Tuning an antibody Fv against RNA polymerase subunit omega

The target is DNA-directed RNA polymerase subunit omega from Bacillota: MMYPSIDSLTTKYDSKYIIAVAAAKRARQLVEGAKELVEVNTKKPVSIALFELDAGKILIERVKPGAKQ

The starting antibody Fv, numbered sequentially along each chain, is: VH: EVQLVQSGAEVKKPGASVKVSCKASGYSVSNGPIHWVRQAPGQGLEWIGGILPLLGTRKYRQKFQGRVTMTADTSTSTVYMELSSLRSEDTAVYYCARLVRENVFSPGDGYTMVWGQGTLVTVSS VL: DVQVTQSPSSLSASVGDRVTITCRSSQSVQLSSGYNDLSWYLHKPGKAPQLLIYEASNRASGVPDRFSGSGSGTDFTLTISSLQPEDFATYYCMQDLSSPWTFGQGTKVEIK

This is the structural model for those sequences.
């Protein structure tokens, strides 16, 4: 399989939306020239992003709205 | 500020188990991985394993497979590492740590490393 | 597994000395993107490890510019250009290209 297993990505039903948003945002960054953080046998940006998430390379932390003036 | 705060020192007998907690303050543990690293007296640093709470994924160094369990409680923003069948060579300081390469919501700010203060586990016969 | 080996295991130095520590991995830790999964840490007894260098050559936030990293692939170097009293510690390189993460055996930098 060119993707992480579906069981690995969806074992937390309530987190499925967060995973999808993170993968989409990261895939756009990869299309725009960001360095890939994993060595995988696919060129599809969404697939690479999912592998990066599965490898623990990605932080999903929103900046708090009041942190800046 | 992001901090990882660990539970206090433990003294255990051989054959027992220990469960060390690592509480994240300033964010949720579901936002990235937590890794566990230990240092036995006179030894170097040794990676034990890691958990990705968002994905429910756990990866353990082979020598600990079957003896270590990592779990997360997102409601308290806490990760746990439980090591069973303790031996005297498991005496060490245990650290939790967060190492990431990229923050998907703040690109270019991504490389961060945060360590807990360490938890001494002493296994004595 | 990827092994990383440091040299020397220990060294004695004086304040102001230039110190060089090397790290060699058993296989390349460089991704085809050019990313090197190699970092350097400072560790003192009773304290958590402190990140010094990530991605082989990037200084972590708050780390003085006397610390520098270089190298790629399998051969890496940490240099302390002018040793300070607070720099007497044990230094580790670490690879996280693949699980398990592996640390070098450490290099203890002692006062002469």
């Amino acid at each position: 399989m060119m993707y992480p297993s579906i069981d690995s990505l969806t074992t937390k039903y309530d987190s499925k939306y967060i995973i999808a948003v993170a993968a989409a945002k990261r895939a756009r960054q990869l299309v725009e020239g960001a360095k890939e953080l994993v060595e995988v046998n696919t060129k599809k940006p969404v697939s690479i992003a999912l592998f990066e998430l599965d490898a623990g390379k990605i932080l999903i932390e929103r900046v708090k709205p009041g942190a800046k003036q | 500020e992001v901090q990882l705060v660990q539970s206090g020192a433990e003294v255990k007998k051989p054959g027992a188990s220990v469960k060390v907690s690592c509480k994240a303050s300033g964010y949720s543990v579901s936002n990235g991985p937590i890794h566990w690293v230990r240092q036995a007296p006179g030894q170097g640093l040794e990676w034990i394993g890691g958990i990705l709470p968002l994905l429910g994924t756990r990866k353990y160094r082979q020598k600990f497979q079957g003896r270590v369990t990592m779990t997360a409680d997102t409601s308290t923003s806490t990760v746990y590492m439980e090591l069973s069948s303790l031996r005297s060579e498991d005496t060490a300081v245990y650290y939790c740590a967060r190492l990431v390469r990229e923050n998907v919501f703040s690109p270019g700010d991504g490389y961060t490393m945060v360590w807990g203060q360490g938890t001494l586990v002493t296994v004595s016969s | 597994d990827v092994q990383v080996t440091q040299s020397p295991s220990s060294l004695s130095a004086s304040v102001g000395d230039r110190v060089t520590i090397t790290c060699r991995s058993s296989q390349s830790v460089q991704l085809s993107s050019g990313y090197n999964d190699l970092s350097w840490y400072l560790h003192k007894p009773g304290k958590a490890p402190q990140l010094l260098i990530y991605e082989a050559s990037n200084r972590a936030s708050g780390v003085p510019d006397r610390f520098s990293g270089s190298g790629s692939g399998t051969d890496f170097t940490l240099t302390i250009s002018s040793l300070q009293p607070e720099d007497f510690a044990t230094y580790y390189c670490m690879q996280d290209l693949s699980s398990p993460w592996t640390f070098g055996q450490g290099t203890k930098v002692e006062i002469k």

All structures and effects on binding here are a prediction model's plausible guesses, and none has been measured.

Heavy-chain Lys59→Asn + Phe105→His is predicted to be damaging. In the starting design, which serves as the template, Lys59 hydrogen-bonds to the backbone of target Asp54, and Phe105 lies against target Val21, Lys25, Ile60 and Glu61. The variant cannot be placed reliably, though asparagine's shorter reach or histidine's polarity could be responsible.

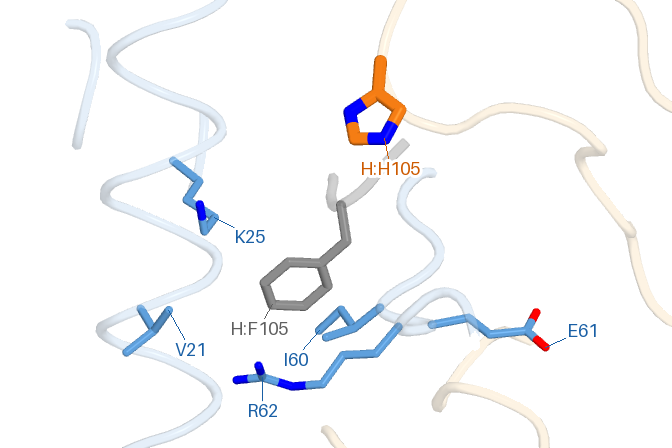
Heavy-chain Phe105→His is overlaid on the template's pose, with the old side chain gray, the new one orange, and target Val21, Lys25, Ile60, Glu61 and Arg62 blue. Throughout, dashed lines are the polar contacts of just the one model drawn; the text goes by what most predictions agree on, which may be fewer bonds.

Heavy-chain Arg101→Glu is expected to hurt badly. Arg101 rests against target Leu37 and Lys57 and shares a backbone hydrogen bond with the latter. Reversing a positive charge beside a lysine looks attractive, yet no dependable binding geometry emerges, and the contacts do not explain why.

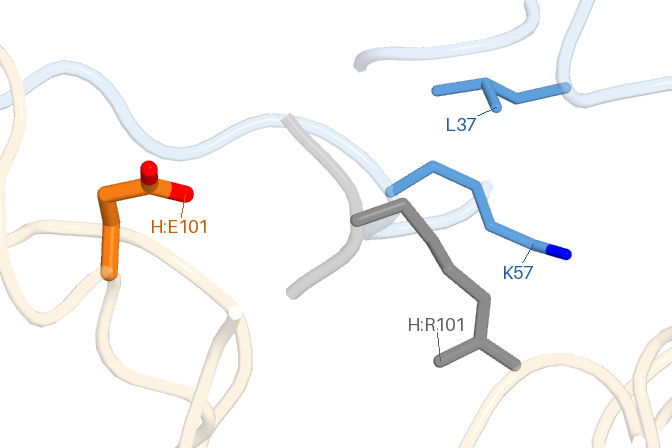
Heavy-chain Arg101→Glu is overlaid near target Leu37 and Lys57.

Heavy-chain Gly26→His + Ser106→Leu + Pro107→Gly is predicted to be damaging. The original residues only graze target Glu61, Val63 and Gln29, respectively, and the variant's placement is uncertain. Removing one glycine and introducing another in place of proline may disturb loop shape.

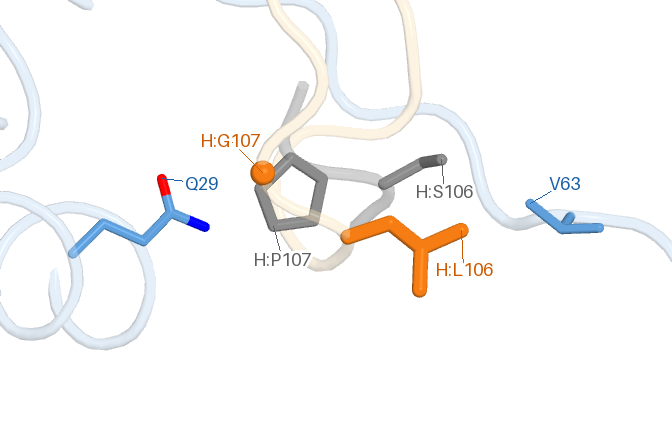
Heavy-chain Ser106→Leu + Pro107→Gly is overlaid near target Gln29 and Val63.

Heavy-chain Asn31→Ser + Leu54→Ile is predicted to be tolerated, leaving the template unchanged. Serine keeps the backbone hydrogen bond to target Ile60, while its packing shifts to Glu61. Isoleucine retains target Ile19 and Ile60 but loses Ser15 and Ile18, so a smaller hydrophobic footprint seems sufficient.

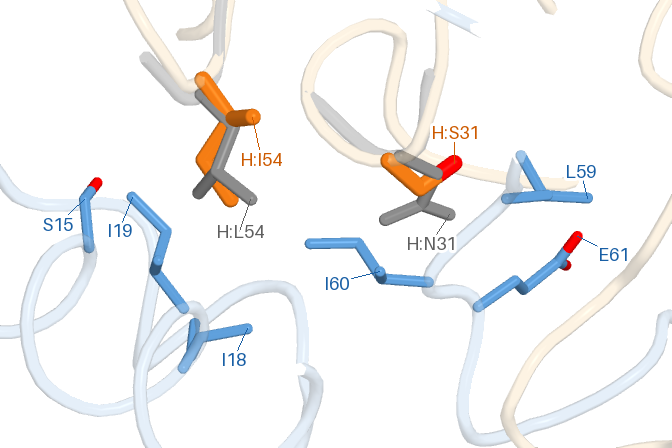
Heavy-chain Asn31→Ser + Leu54→Ile appears with target Ser15, Ile18, Ile19, Ile60 and Glu61.

For heavy-chain Arg101→Asp, the predicted damage is severe. As with glutamate, no trustworthy arrangement replaces arginine's contacts with target Leu37 and Lys57. Together, the two acids suggest that arginine's length or charge matters more than any repulsion from that lysine.

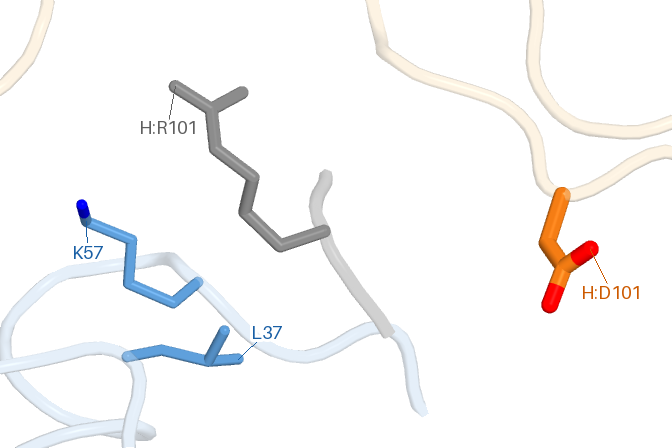
Heavy-chain Arg101→Asp is overlaid near target Leu37 and Lys57.

Heavy-chain Tyr27→Lys + Thr57→Tyr is expected to hurt. Tyr27 leans on target Glu61, and Thr57 just brushes target Asp54. The new contacts are uncertain, so lost aromatic packing and crowding by the new tyrosine both remain possible causes.

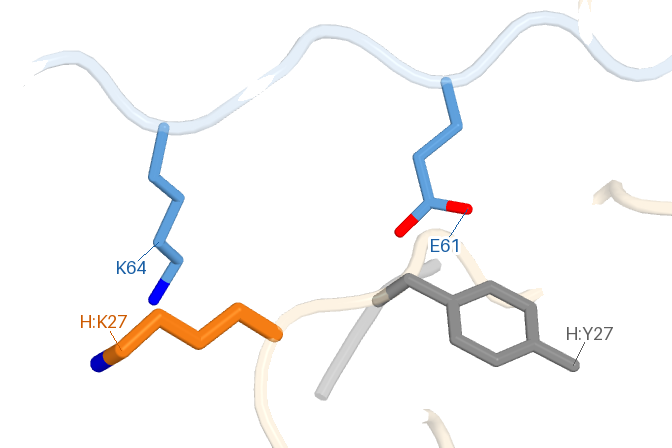
Heavy-chain Tyr27→Lys is overlaid near target Glu61 and Lys64.

Alone, heavy-chain Leu54→Ile is predicted to be tolerated, and the template stays. It again keeps target Ile19 and Ile60 while giving up Ser15 and Ile18, and heavy-chain Arg101 and Glu102 lose some packing. This patch appears to accept either branched hydrocarbon.

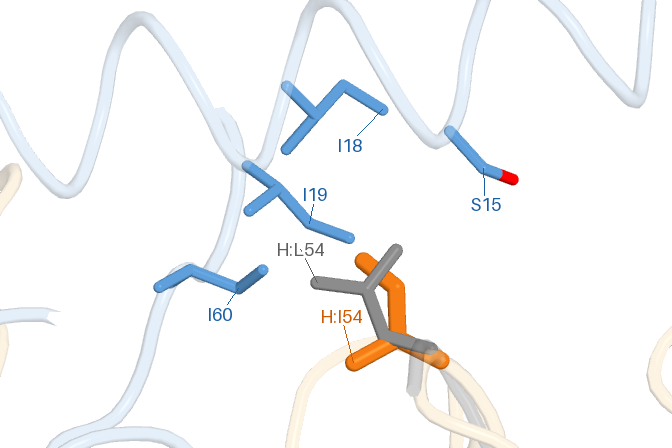
Heavy-chain Leu54→Ile appears with target Ser15, Ile18, Ile19 and Ile60.

Heavy-chain Leu54→Ser + Pro107→Leu is expected to hurt. The model finds no convincing fit. Small, polar serine probably covers the target's isoleucines poorly, although losing the rigid proline near target Gln29 could also contribute.

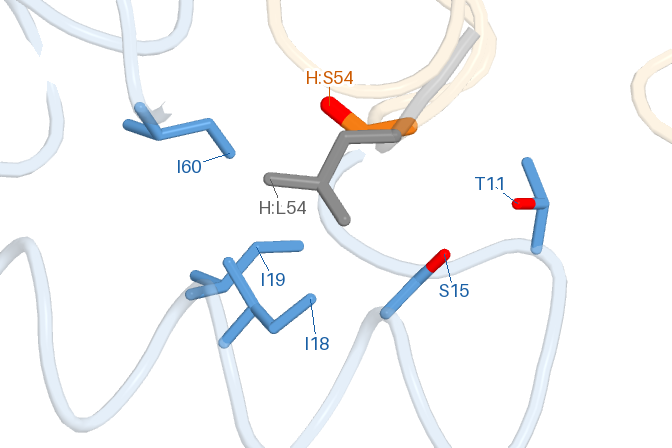
Heavy-chain Leu54→Ser appears with target Thr11, Ser15, Ile18, Ile19 and Ile60.

Heavy-chain Leu52→Val + Val104→Thr + Pro107→Thr is predicted to be damaging. Leu52 touches target Asp54, Pro107 skims Gln29, and Val104 nestles among target Ala22, Lys25, Arg26 and Ile60. A hydroxyl may be unwelcome in valine's place, but with three replacements and no reliable geometry, the cause stays open.

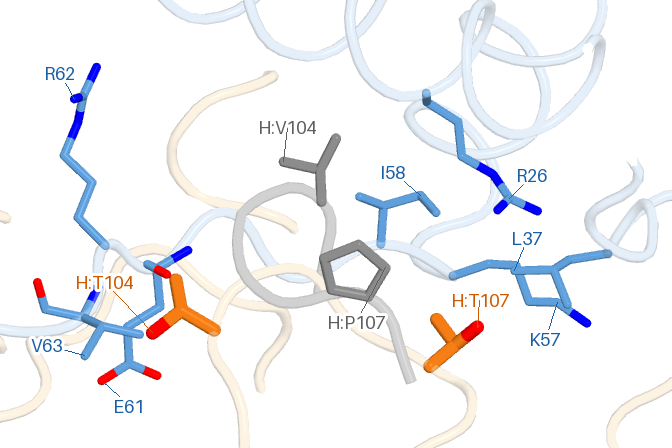
Heavy-chain Val104→Thr + Pro107→Thr is overlaid near target Arg26, Leu37, Lys57, Ile58 and Glu61 through Val63.

Heavy-chain Ser28→Asn + Val100→Ala + Phe105→Tyr is predicted to be advantageous, and this variant becomes the template. Tyrosine keeps the ring against target Lys25, Ile60 and Glu61, and trades Val21 for packing and a hydrogen bond with Arg62. Ala100 still meets target Leu59, while position 28 makes no lasting contact before or after. The added hydroxyl is a plausible explanation, but no variant isolates it.

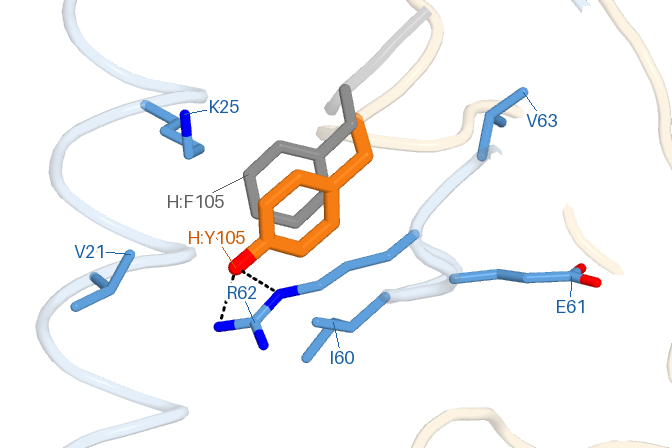
Heavy-chain Phe105→Tyr appears with target Val21, Lys25 and Ile60 through Val63.

Heavy-chain Glu102→Ile is expected to help and joins the template. The backbone hydrogen bonds to target Lys57 and Leu59 persist, and isoleucine adds packing against target Ile58, as does heavy-chain Val104. Hydrophobic contact probably reinforces the paired backbones.

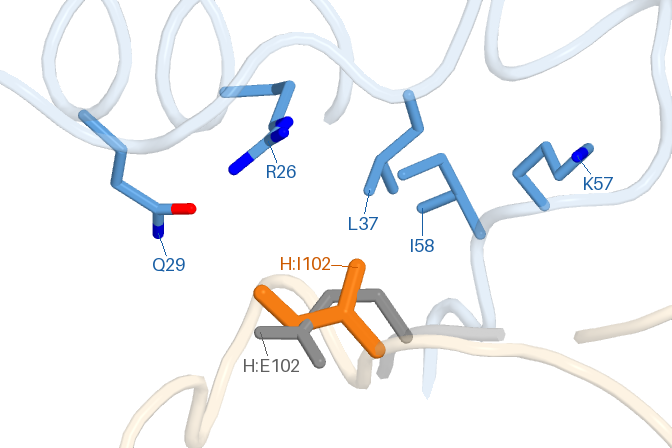
Heavy-chain Glu102→Ile appears with target Arg26, Gln29, Leu37, Lys57 and Ile58.

Light-chain Ser33→His + Leu97→Trp is expected to make little difference and is not kept. Histidine reproduces serine's contacts with target Lys35 and Glu36, while tryptophan loses leucine's faint touch on Lys57. Light-chain Asp96 gains a salt bridge to that lysine, perhaps offset by lost packing at target Leu37 and Ile58.

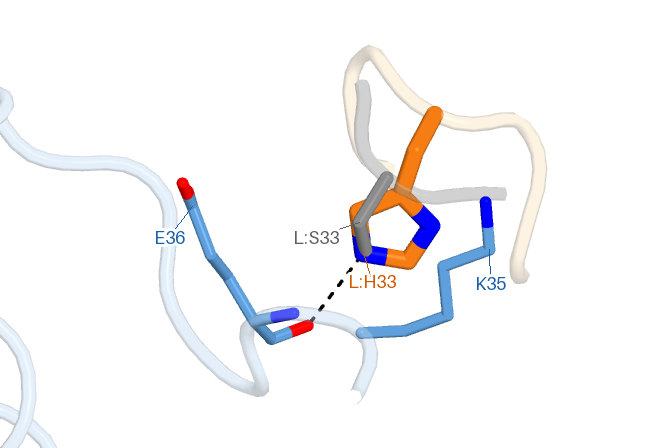
Light-chain Ser33→His appears with target Lys35 and Glu36.

Heavy-chain Ile102→Thr is predicted to be damaging. Threonine keeps the backbone hydrogen bond to target Leu59 but loses the one to Lys57, along with the packing against Ile58. Both side chains branch near the backbone, so isoleucine's size and hydrophobicity seem to be what counts.

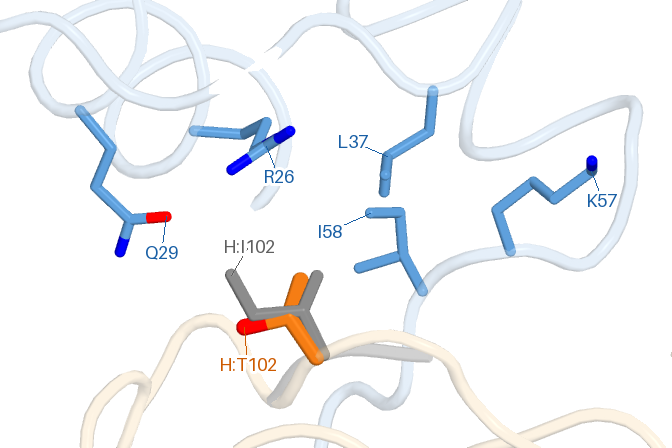
Heavy-chain Ile102→Thr appears with target Arg26, Gln29, Leu37, Lys57 and Ile58.

Heavy-chain Pro33→Met + Leu54→Ile is predicted to be advantageous, and both replacements enter the template. Methionine meets target Gly56 as proline does, while position 54 exchanges target Ser15 for Ile60. Nearby, heavy-chain Asn28 and Asn31 gain hydrogen bonds to target Glu61, although Asn31 gives up one to Ile60. Since Leu54→Ile alone is neutral in the starting design, Pro33→Met may be letting its loop settle differently, but it is never tested separately.

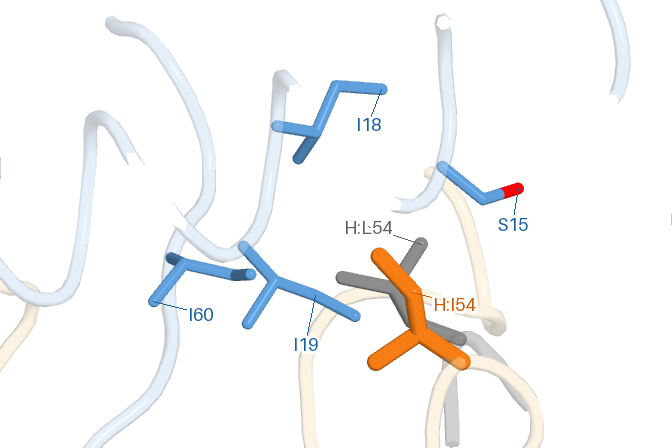
Heavy-chain Leu54→Ile appears with target Ser15, Ile18, Ile19 and Ile60.

Heavy-chain Asn31→Met is predicted to be tolerated and is not adopted. The backbone bond to target Ile60 survives, while the hydrogen bond to Glu61 gives way to packing against Glu61 and Ile18. The trade appears roughly even.

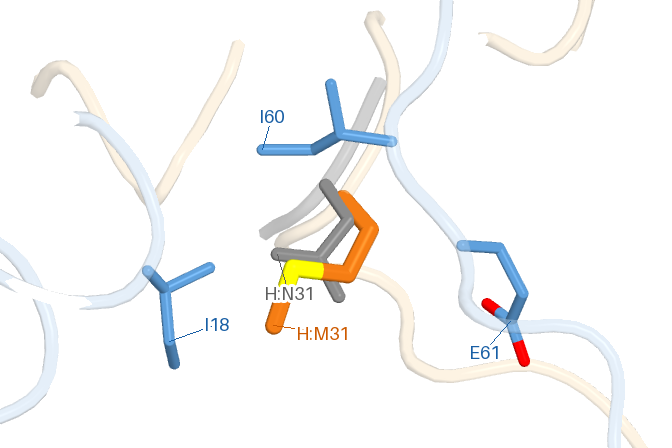
Heavy-chain Asn31→Met appears with target Ile18, Ile60 and Glu61.

Heavy-chain Ile102→Gly is expected to hurt. Glycine preserves the backbone hydrogen bonds but has no side chain to lay against target Arg26 and Ile58, and contacts around target Glu61 rearrange. Lost packing would explain both this result and threonine's, with added flexibility a possible further cost here.

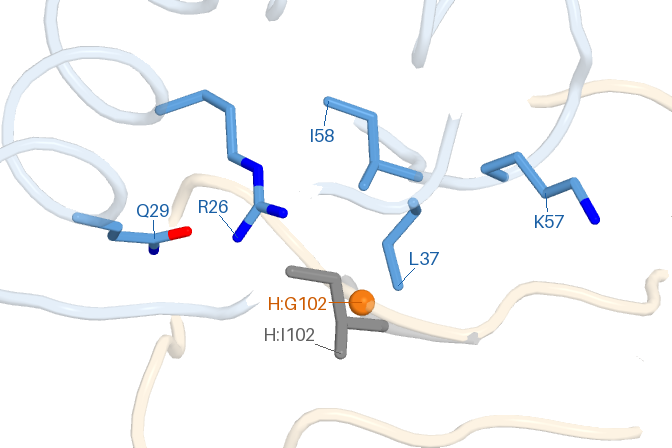
Heavy-chain Ile102→Gly appears with target Arg26, Gln29, Leu37, Lys57 and Ile58.

Heavy-chain Asn31→Leu + light-chain Ser98→Thr is predicted to be neutral, so the template stands. Leucine holds the backbone bond to target Ile60 and rests against Glu61 instead of hydrogen-bonding to it, while heavy-chain Arg98 gains a salt bridge to that glutamate. Neither residue at light-chain position 98 engages the target consistently.

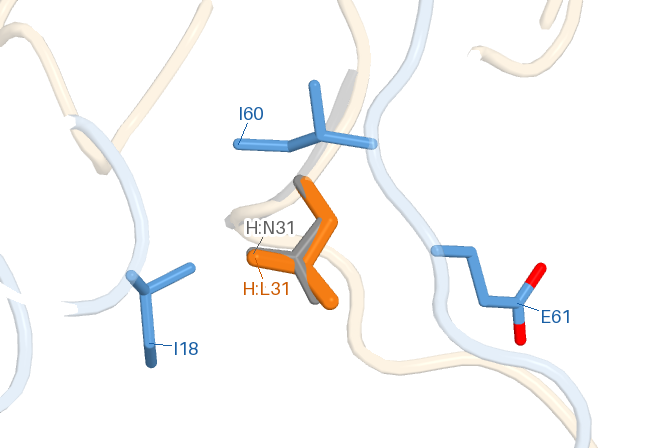
Heavy-chain Asn31→Leu appears with target Ile18, Ile60 and Glu61.

The best design overall carries heavy-chain Ser28→Asn + Pro33→Met + Leu54→Ile + Val100→Ala + Glu102→Ile + Phe105→Tyr. It is predicted to be far better than the start, with a confidently modelled interface. Its sequence is: VH: EVQLVQSGAEVKKPGASVKVSCKASGYNVSNGMIHWVRQAPGQGLEWIGGILPILGTRKYRQKFQGRVTMTADTSTSTVYMELSSLRSEDTAVYYCARLARINVYSPGDGYTMVWGQGTLVTVSS VL: DVQVTQSPSSLSASVGDRVTITCRSSQSVQLSSGYNDLSWYLHKPGKAPQLLIYEASNRASGVPDRFSGSGSGTDFTLTISSLQPEDFATYYCMQDLSSPWTFGQGTKVEIK

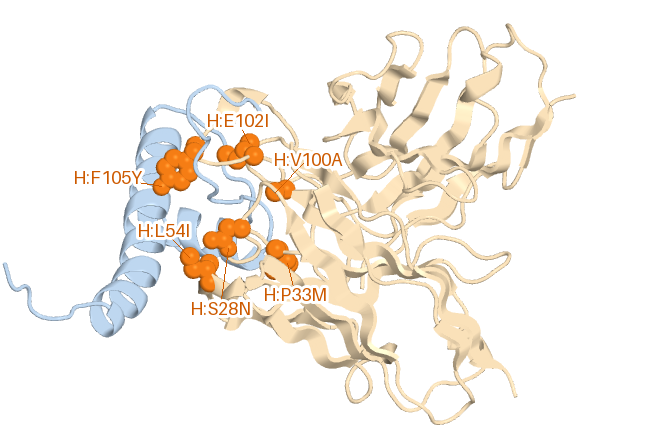
The whole final complex shows the target in pale blue and the binder in pale orange, with side chains that differ from the start as orange spheres.

The predictions favor a binder whose heavy-chain residues 101 to 105 run along target Lys57 to Glu61, combining backbone hydrogen bonds with side-chain packing. They favor arginine at 101 and a sizeable hydrophobic residue such as isoleucine at 102. Valine at 104 and tyrosine at 105 also look suitable, though that evidence comes from combined replacements.

Elsewhere on the heavy chain, leucine or isoleucine at 54 suits the patch around target Ile19, and methionine at 33 and alanine at 100 accompany predicted gains. Position 31 accepts varied side chains, all of which keep its backbone bond to target Ile60. The unchanged light chain covers target Lys35 to Glu39 and offers its own Asp37 and Asp96 to target Lys57.

The predictions argue most strongly against an acid at heavy-chain 101, and also against shrinking 102. More tentatively, they disfavor polar residues at heavy-chain 54 or 104 and the loss of heavy-chain Pro107, each of which appears only in combinations expected to hurt.